Designing a minibinder against a DUF1795 domain-containing protein

The surface covered by the binder on this target, a DUF1795 domain-containing protein from Pseudomonadota, comprised an exposed strand edge, a helix bearing nonpolar and basic side chains, and a short acidic turn.

Target sequence: MRKLLASLLSVFSIGAYAATEIKAPVFSLKLNGDWVAEKSDPDQFSYYSKAIDVGLTTSFVRMNAKPSDTERIANKLKEFRLAGENRAASEFNLRMTIADPIVVPFSKGHQVAYFGHDDHGRQFRYVGLVFPDKTINVYAESKTRSQGELEKIFNDLLKGLSFQ

Starting binder, 86 residues: MERLGVFTARDGNEYSAYFYKRERRGDRVKIDVLLVDPDGIEFIVEADLPADYSEEELEEGLLEAVRRFARNGFMDDFSPEFKIRR

Here is the predicted structure of the unmutated complex.
Amino acid sequence: MRKLLASLLSVFSIGAYAATEIKAPVFSLKLNGDWVAEKSDPDQFSYYSKAIDVGLTTSFVRMNAKPSDTERIANKLKEFRLAGENRAASEFNLRMTIADPIVVPFSKGHQVAYFGHDDHGRQFRYVGLVFPDKTINVYAESKTRSQGELEKIFNDLLKGLSFQ
Amino acid sequence: MERLGVFTARDGNEYSAYFYKRERRGDRVKIDVLLVDPDGIEFIVEADLPADYSEEELEEGLLEAVRRFARNGFMDDFSPEFKIRR
Repeated sequence: MRKLLASLLSVFSIGAYAATEIKAPVFSLKLNGDWVAEKSDPDQFSYYSKAIDVGLTTSFVRMNAKPSDTERIANKLKEFRLAGENRAASEFNLRMTIADPIVVPFSKGHQVAYFGHDDHGRQFRYVGLVFPDKTINVYAESKTRSQGELEKIFNDLLKGLSFQ
Repeated sequence: MERLGVFTARDGNEYSAYFYKRERRGDRVKIDVLLVDPDGIEFIVEADLPADYSEEELEEGLLEAVRRFARNGFMDDFSPEFKIRR
């Protein structure tokens, strides 16, 4: 997990091949491929790629926290994410399996990561990046991609992520 | 700092909300609301509204931004959106 986090951070130097770019106040995400916007709030962005059958949702929350708080906040985020997944499963009558949610450090804070699937064939993958001044959420899901395929797609998507 | 009240978010926390900052950028006004959770962690919610809004319209826009935070909280519920649209 830590190696994947370190790879994520190094991606910020990758040049612009994106046909679509998500521009938010605290981050940007360049998307290569046939990504189409589906829903957008001021703090939440949803896109879909038909070619690879992946739904992508990103969001952010601005914060005034100290660097020393990022681990505690990441642990709270992990708990909130798990509770949110369980509420959604109940609301939509899904049986879900969420594998090993973790909290790990990275150079500028702490991240929350997990993956899972439901009983309707949906795979999903999440990372939450907790900085002192913001949290950035990235969530990908697919009904047709395997766990391994979605993991690879997700890691490639994160290469387009940049901050401030 | 003027207190707006206490709001319970979908994440289960009660947040104390305050007017924080107001800034004009051209024909827009940006109003920040500070939301403080039970542990004292400060979150910032922004309303970006037309500068020609009346005070009542600004208040309504501000409340909508806070309600959006209250629905989503620290976490956002991403899981069901993909499934229910398809």

At the outset, the binder's fourth strand paired with the backbone of target Arg62 and Asn64, while binder Ile41, Phe74 and Met75 lay against the target helix between Arg72 and Arg81. All structures and all changes in binding were computed, and none was checked by experiment. Each trial edited the current lead, which was initially the starting design.

1. With Met75Asp, computed binding went down sharply. This loop methionine had rested on target Phe80 and Arg81, and the variant could not be placed reliably on the target. A plausible cause was the exchange of a nonpolar side chain for a charge, with nothing to make up the lost packing.

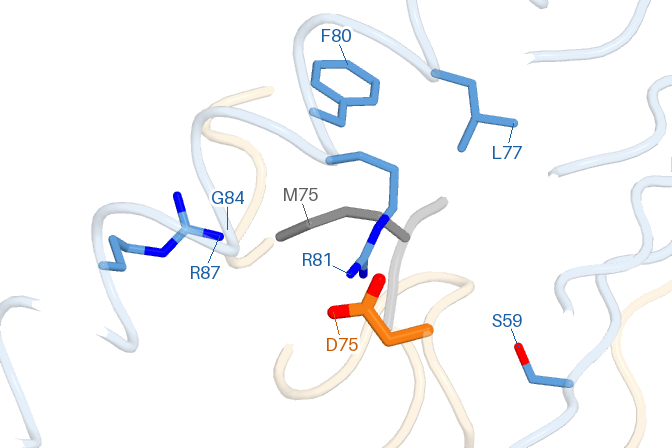
Met75Asp is overlaid on the earlier pose, with the old side chain gray, the new one orange, and target residues including Phe80 and Arg81 blue. These views use one predicted model apiece and draw its polar contacts as dashes; some don't hold up in repeat predictions, and the text doesn't count them.

2. Lys83Arg left computed binding about the same. On the binder's fifth strand, lysine had lain against the similarly charged target Arg122, whereas arginine touched target Thr57 and Glu141. Leaving that positive neighbour brought no evident benefit, and the edit was not kept.

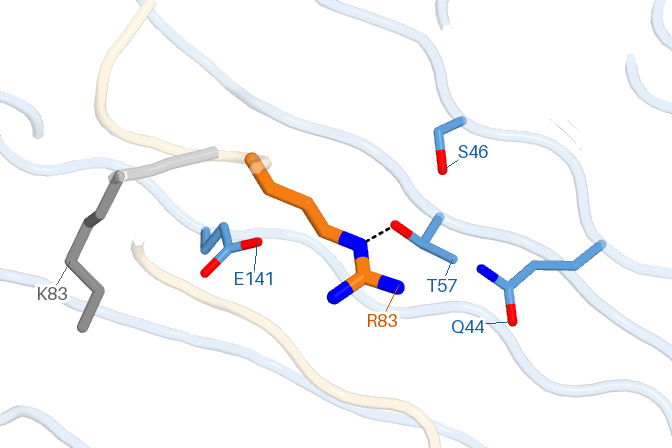
Lys83Arg is shown near target Thr57 and Glu141, with the old binder overlaid on the new pose.

3. The Leu34Val/Glu42Gln/Arg85His variant was predicted to bind more weakly. On the pairing strand, Gln42 kept the hydrogen bonds to target Asn64 but no longer packed against it, and Val34 lost leucine's marginal contact with the same residue. Binder position 85 had no stable contact either way. Looser packing around target Asn64 may have mattered, though the edits were not separated.

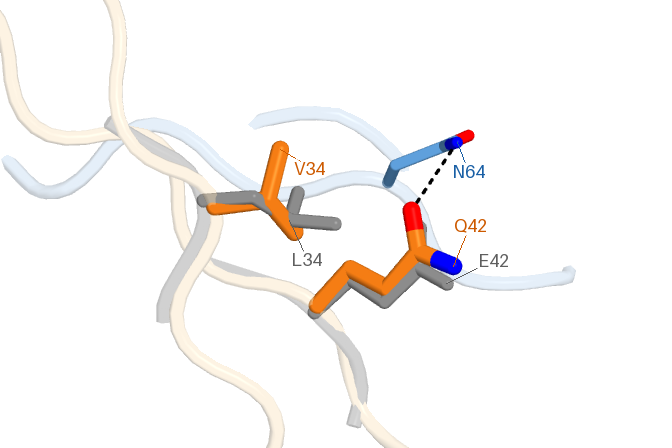
Glu42Gln and Leu34Val are shown beside target Asn64.

4. Arg10Tyr/Asp32Trp/Glu42Gln sent computed binding far down. In the current lead, loop residue Arg10 formed a salt bridge with target Glu91, and strand residue Asp32 formed one with target Arg62. Neutral aromatic rings cannot form such ion pairs, but without a dependable model of the complex the cause remained uncertain.

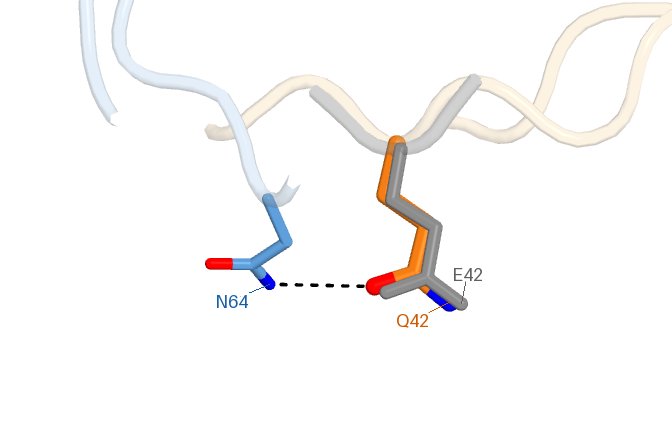
Glu42Gln is shown with target Asn64.

5. Phe74Leu made little difference to predicted binding and was set aside. From the binder's helix, the ring had reached target Ile73, Lys76, Leu77, Phe80 and Thr135. Leucine touched target Val61 and Leu77, and its backbone hydrogen-bonded to target Asn137. A smaller nonpolar residue apparently sufficed here.

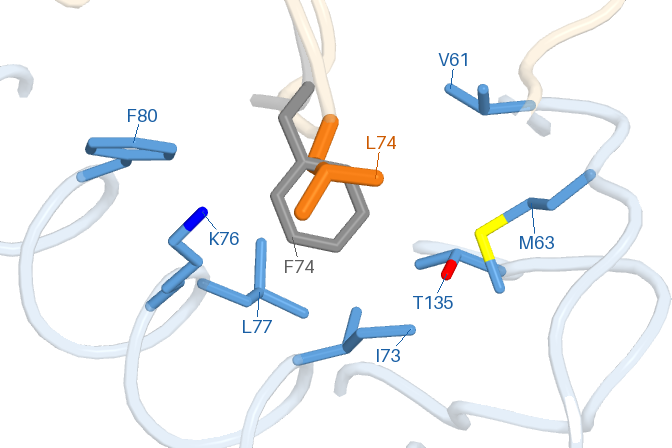
Phe74Leu is shown among target Val61, Ile73, Leu77 and Phe80.

6. Computed binding went down with Leu34Ile/Ile41Ser/Arg68Lys. Strand residue Ile41 had nestled against target Arg72, Ile73 and Lys76, while serine offered only a hydrogen bond to that arginine. Binder Lys68 gained salt bridges to target Asp41 and Asp43, and Ile34 made no lasting contact. The lost packing may have outweighed the new polar contacts.

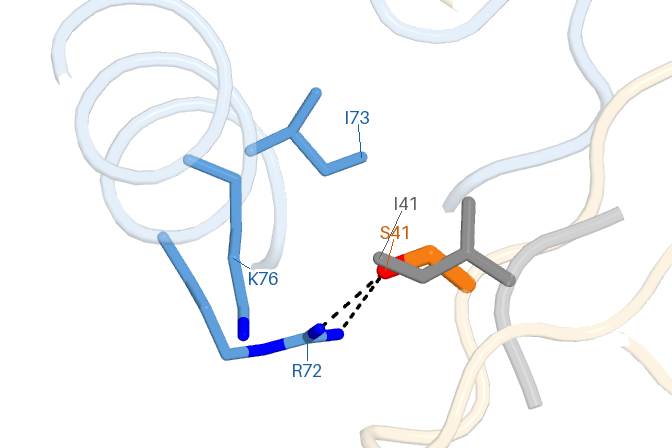
Ile41Ser is shown against target Arg72, Ile73 and Lys76.

7. After Asp76Glu, computed binding was essentially unchanged, so the starting design remained the current lead. The loop aspartate had only grazed target Ser59 and Arg81. Glutamate reached target Gln44 but also approached the negative charge of target Asp41, and the two effects perhaps cancelled.

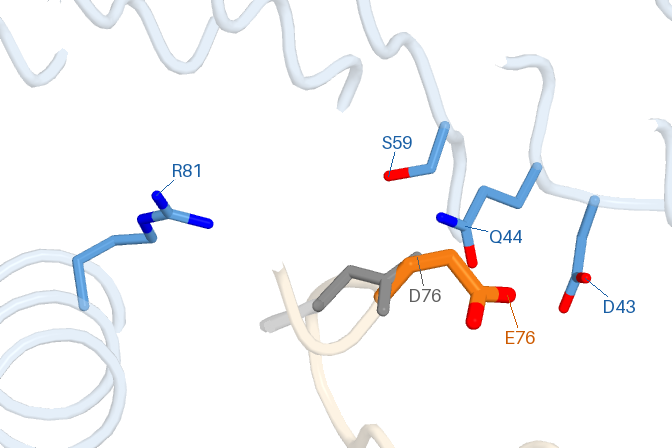
Asp76Glu is shown near target Asp43, Gln44, Ser59 and Arg81.

8. The Asp76Asn variant was predicted to bind more tightly and became the current lead. Asparagine settled against target Ser59 and hydrogen-bonded to target Asp43, while binder Glu46 gained a salt bridge to target Arg62. Unlike either carboxylate, a neutral amide can donate a hydrogen bond, which probably suited this acidic turn.

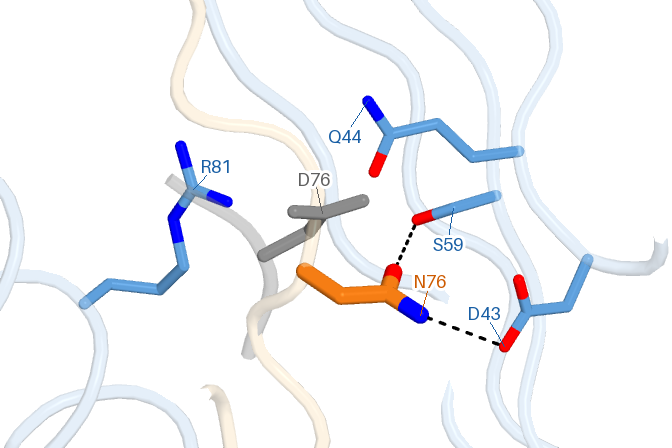
Asp76Asn is shown near target Asp43, Gln44, Ser59 and Arg81.

9. Arg10Leu/Glu42Asp/Phe78Ile brought a large drop in computed binding. Loop residue Phe78 had covered target Arg81, Gly84, Glu85 and Ala88, which isoleucine scarcely reached. The shorter Asp42 retained only the backbone hydrogen bond to target Asn64. These losses apparently outweighed any relief from Leu10 replacing a positive charge beside target Arg87.

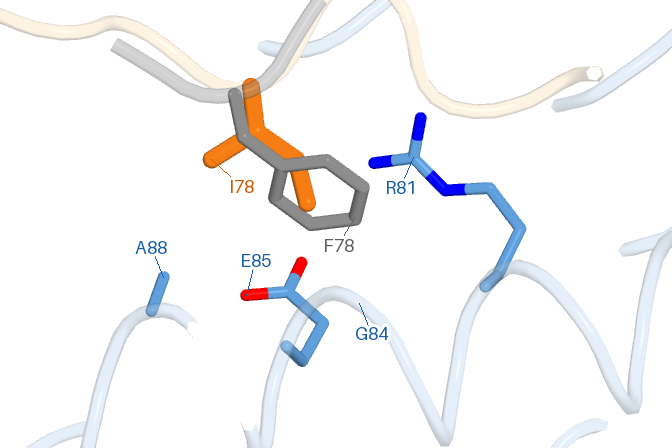
Phe78Ile is shown over target Arg81, Gly84, Glu85 and Ala88.

10. With Asp32Glu/Arg85Trp, computed binding went up, and both edits were carried forward. Glu32 preserved the salt bridge to target Arg62. On the fifth strand, Trp85 lay against target His120 and Arg122, where arginine had found no stable partner. The binder also shifted, moving its Met75 off target Phe80 and onto target Met63 and Leu77. The broad indole ring may have helped, but neither edit was tested alone.

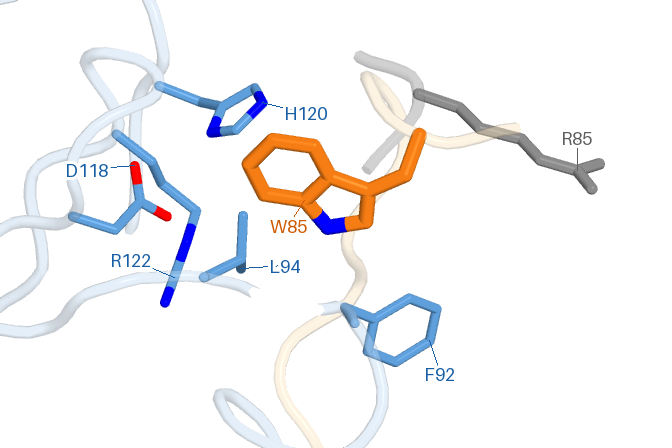
Arg85Trp is shown near target Phe92, His120 and Arg122.

11. Ala9Ser lowered computed binding. Neither side chain at this first-strand position made steady contact with the target. Elsewhere, binder Met75 left target Met63 and Thr135 while other contacts formed, so the contacts gave no clear explanation.

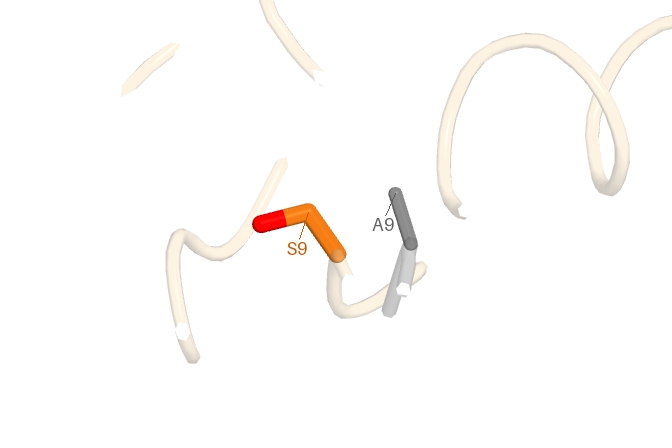
Ala9Ser is shown with no target residue close enough to draw.

12. Met75Asp, now made on the current lead, was predicted to weaken binding. Methionine had packed against target Met63, Leu77 and Thr135. Aspartate instead lay by target Phe80 and Arg81 and formed a salt bridge with target Arg87, while binder Asn76 lost its hydrogen bonds to target Asp43 and Ser59. The new ion pair seemingly did not repay those losses.

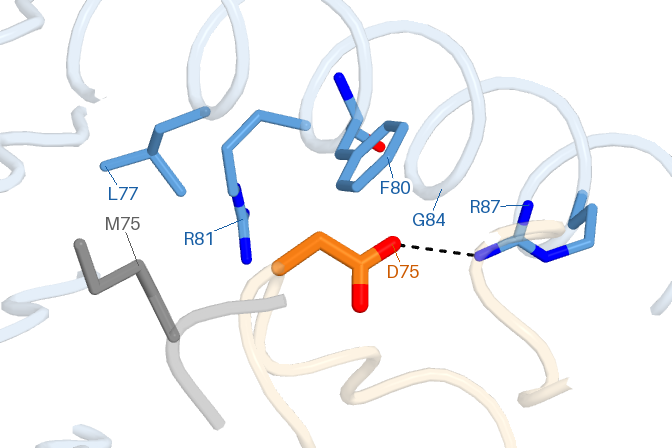
Met75Asp is shown near target Phe80, Arg81 and Arg87, with the old binder overlaid on the new pose.

13. Tyr53Val/Gly73Phe/Met75Asp raised computed binding, and all three edits entered the current lead. In a shifted pose, Phe73 reached from the binder's helix to target Val61, Ile73, Leu77 and Phe80, where glycine had made no stable contact. Asp75 formed a salt bridge with target Arg81, despite lying near target Glu85, and loop residue Val53 stayed out of contact. Since Met75Asp alone had lowered predicted binding, the new ring plausibly took over methionine's nonpolar role. The value of an edit can depend on its neighbours.

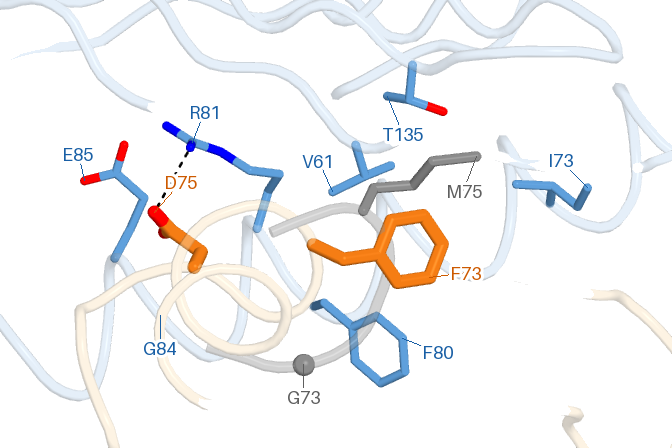
Met75Asp and Gly73Phe are shown near target Val61, Ile73, Phe80 and Arg81, with the old binder overlaid on the new pose.

14. The Arg68Asn/Phe73Gln variant was predicted to bind far more weakly. Helix residue Arg68 had lain along target Asp41, Pro42 and Asp43, forming a salt bridge with the last, but asparagine hardly reached this turn. Gln73 touched only target Val61, and the pose moved. Charge pairing and nonpolar packing were lost together, so either could have contributed.

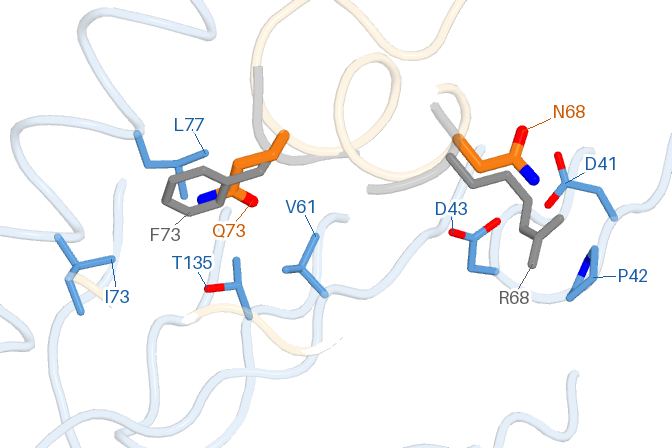
Phe73Gln and Arg68Asn are shown with target Asp41, Asp43, Val61 and Leu77.

15. Computed binding fell steeply with Glu32Asp/Phe73Gly/Phe74Leu. Asp32 still paired with target Arg62, and in the altered pose Leu74 met target Lys76, Leu77 and Phe80. Gly73, however, merely brushed target Val61 and Phe80. Because Phe74Leu had been tolerated earlier, losing binder Phe73 was the likeliest cause, though this was not isolated.

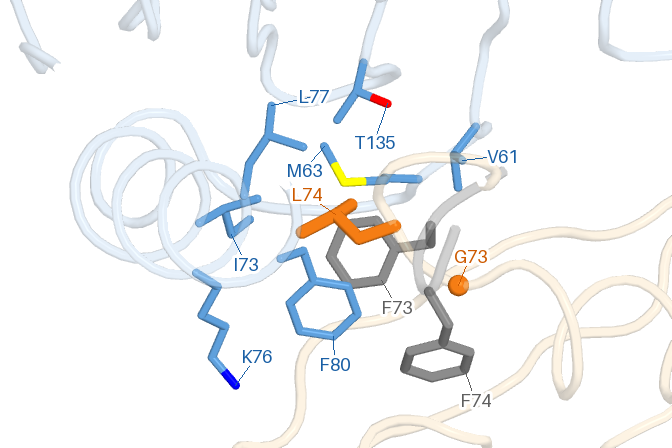
Phe74Leu and Phe73Gly are shown near target Val61, Lys76, Leu77 and Phe80, with the old binder overlaid on the new pose.

16. For Ile41Leu/Arg71Lys, computed binding went down. Leu41 kept its hold on target Arg72 and Ile73 and added target Asp69 and Lys76. On the binder's helix, Lys71 retained the salt bridge to target Asp41 but lost arginine's contact with target Gln44. Binder Asn72 lost a hydrogen bond to the backbone of target Phe60 and gained one to target Asp43. These mixed changes did not single out a cause.

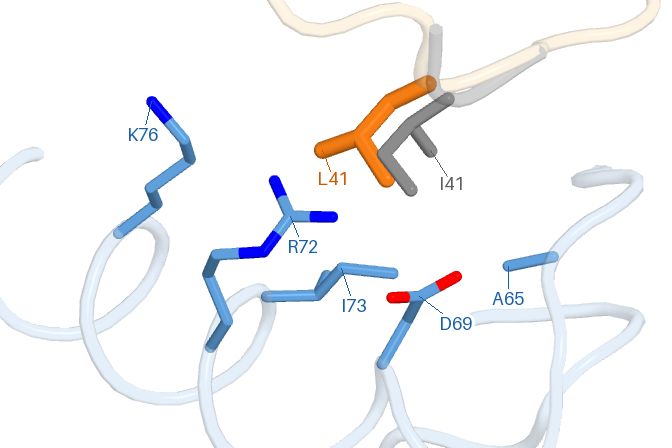
Ile41Leu is shown against target Asp69, Arg72, Ile73 and Lys76.

17. Much weaker binding was predicted for Arg71Lys/Phe73Val. Valine still met target Val61 and Phe80 but fell short of target Ile73 and Leu77. Lys71 lost the salt bridge to target Asp41, and binder Asn72 lost hydrogen bonds to target Asp43, Phe60 and Asn137. The previous trial shared Arg71Lys and cost less, suggesting that binder position 73 needed size as well as nonpolar character.

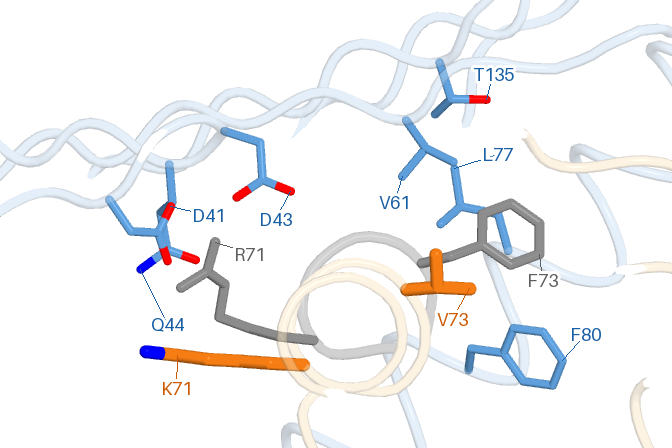
Phe73Val and Arg71Lys are shown with target Asp41, Gln44, Val61, Leu77 and Phe80.

18. Glu42Leu drove computed binding far down. Leucine preserved the backbone pairing and packing with target Asn64 but could not make glutamate's side-chain hydrogen bond. That bond probably mattered, although the glutamine variant of trial 3 had kept it and still lost ground. Of the residues tried, only glutamate was seen to supply both that bond and the packing.

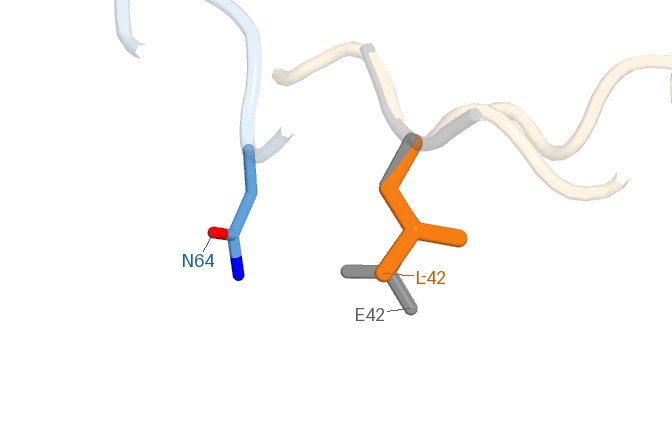
Glu42Leu is shown beside target Asn64.

The best design overall came from trial 13. It carried Asp32Glu/Tyr53Val/Gly73Phe/Met75Asp/Asp76Asn/Arg85Trp and was predicted to bind far more tightly than the start, with a confidently modelled interface.

Final sequence: MERLGVFTARDGNEYSAYFYKRERRGDRVKIEVLLVDPDGIEFIVEADLPADVSEEELEEGLLEAVRRFARNFFDNDFSPEFKIWR

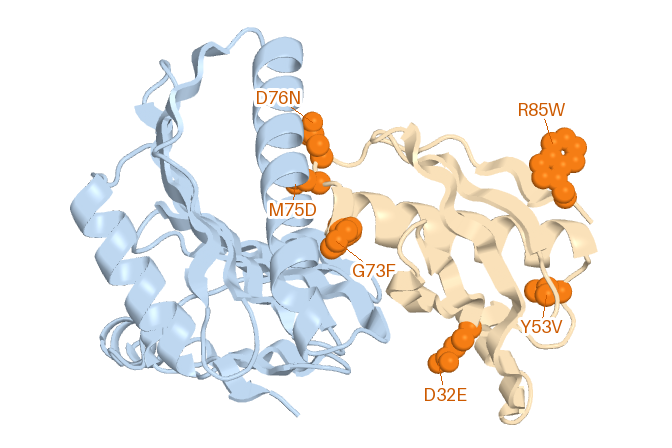
The whole final complex is shown with the target pale blue, the binder pale orange, and side chains that differ from the start as orange spheres.

The predictions favored a large aromatic side chain at binder position 73, spanning target Val61, Ile73, Leu77 and Phe80, supported by nonpolar binder residues Ile41, Phe43, Phe69 and Phe74. Along the strand edge, they favored backbone pairing of binder Glu42 and Ile44 with target Asn64 and Arg62, with the glutamate side chain also engaging that asparagine.

Around this core, the favored design matched charges. Binder Arg68 and Arg71 met target Asp43 and Asp41, and acidic residues at binder positions 32, 37, 39 and 75 met target Arg62, Lys76, Arg72 and Arg81, respectively. Binder Asn76 raised computed binding on its own and Trp85 arrived in a favorable pair, although neither was among the final model's main contacts. The predictions argued against replacing binder Glu42 and against placing aspartate at position 75 without nonpolar packing to replace the methionine. On the less direct evidence of combined edits, they also disfavored a small or polar residue at binder position 73 and replacement of binder Ile41, Arg68 or Arg71.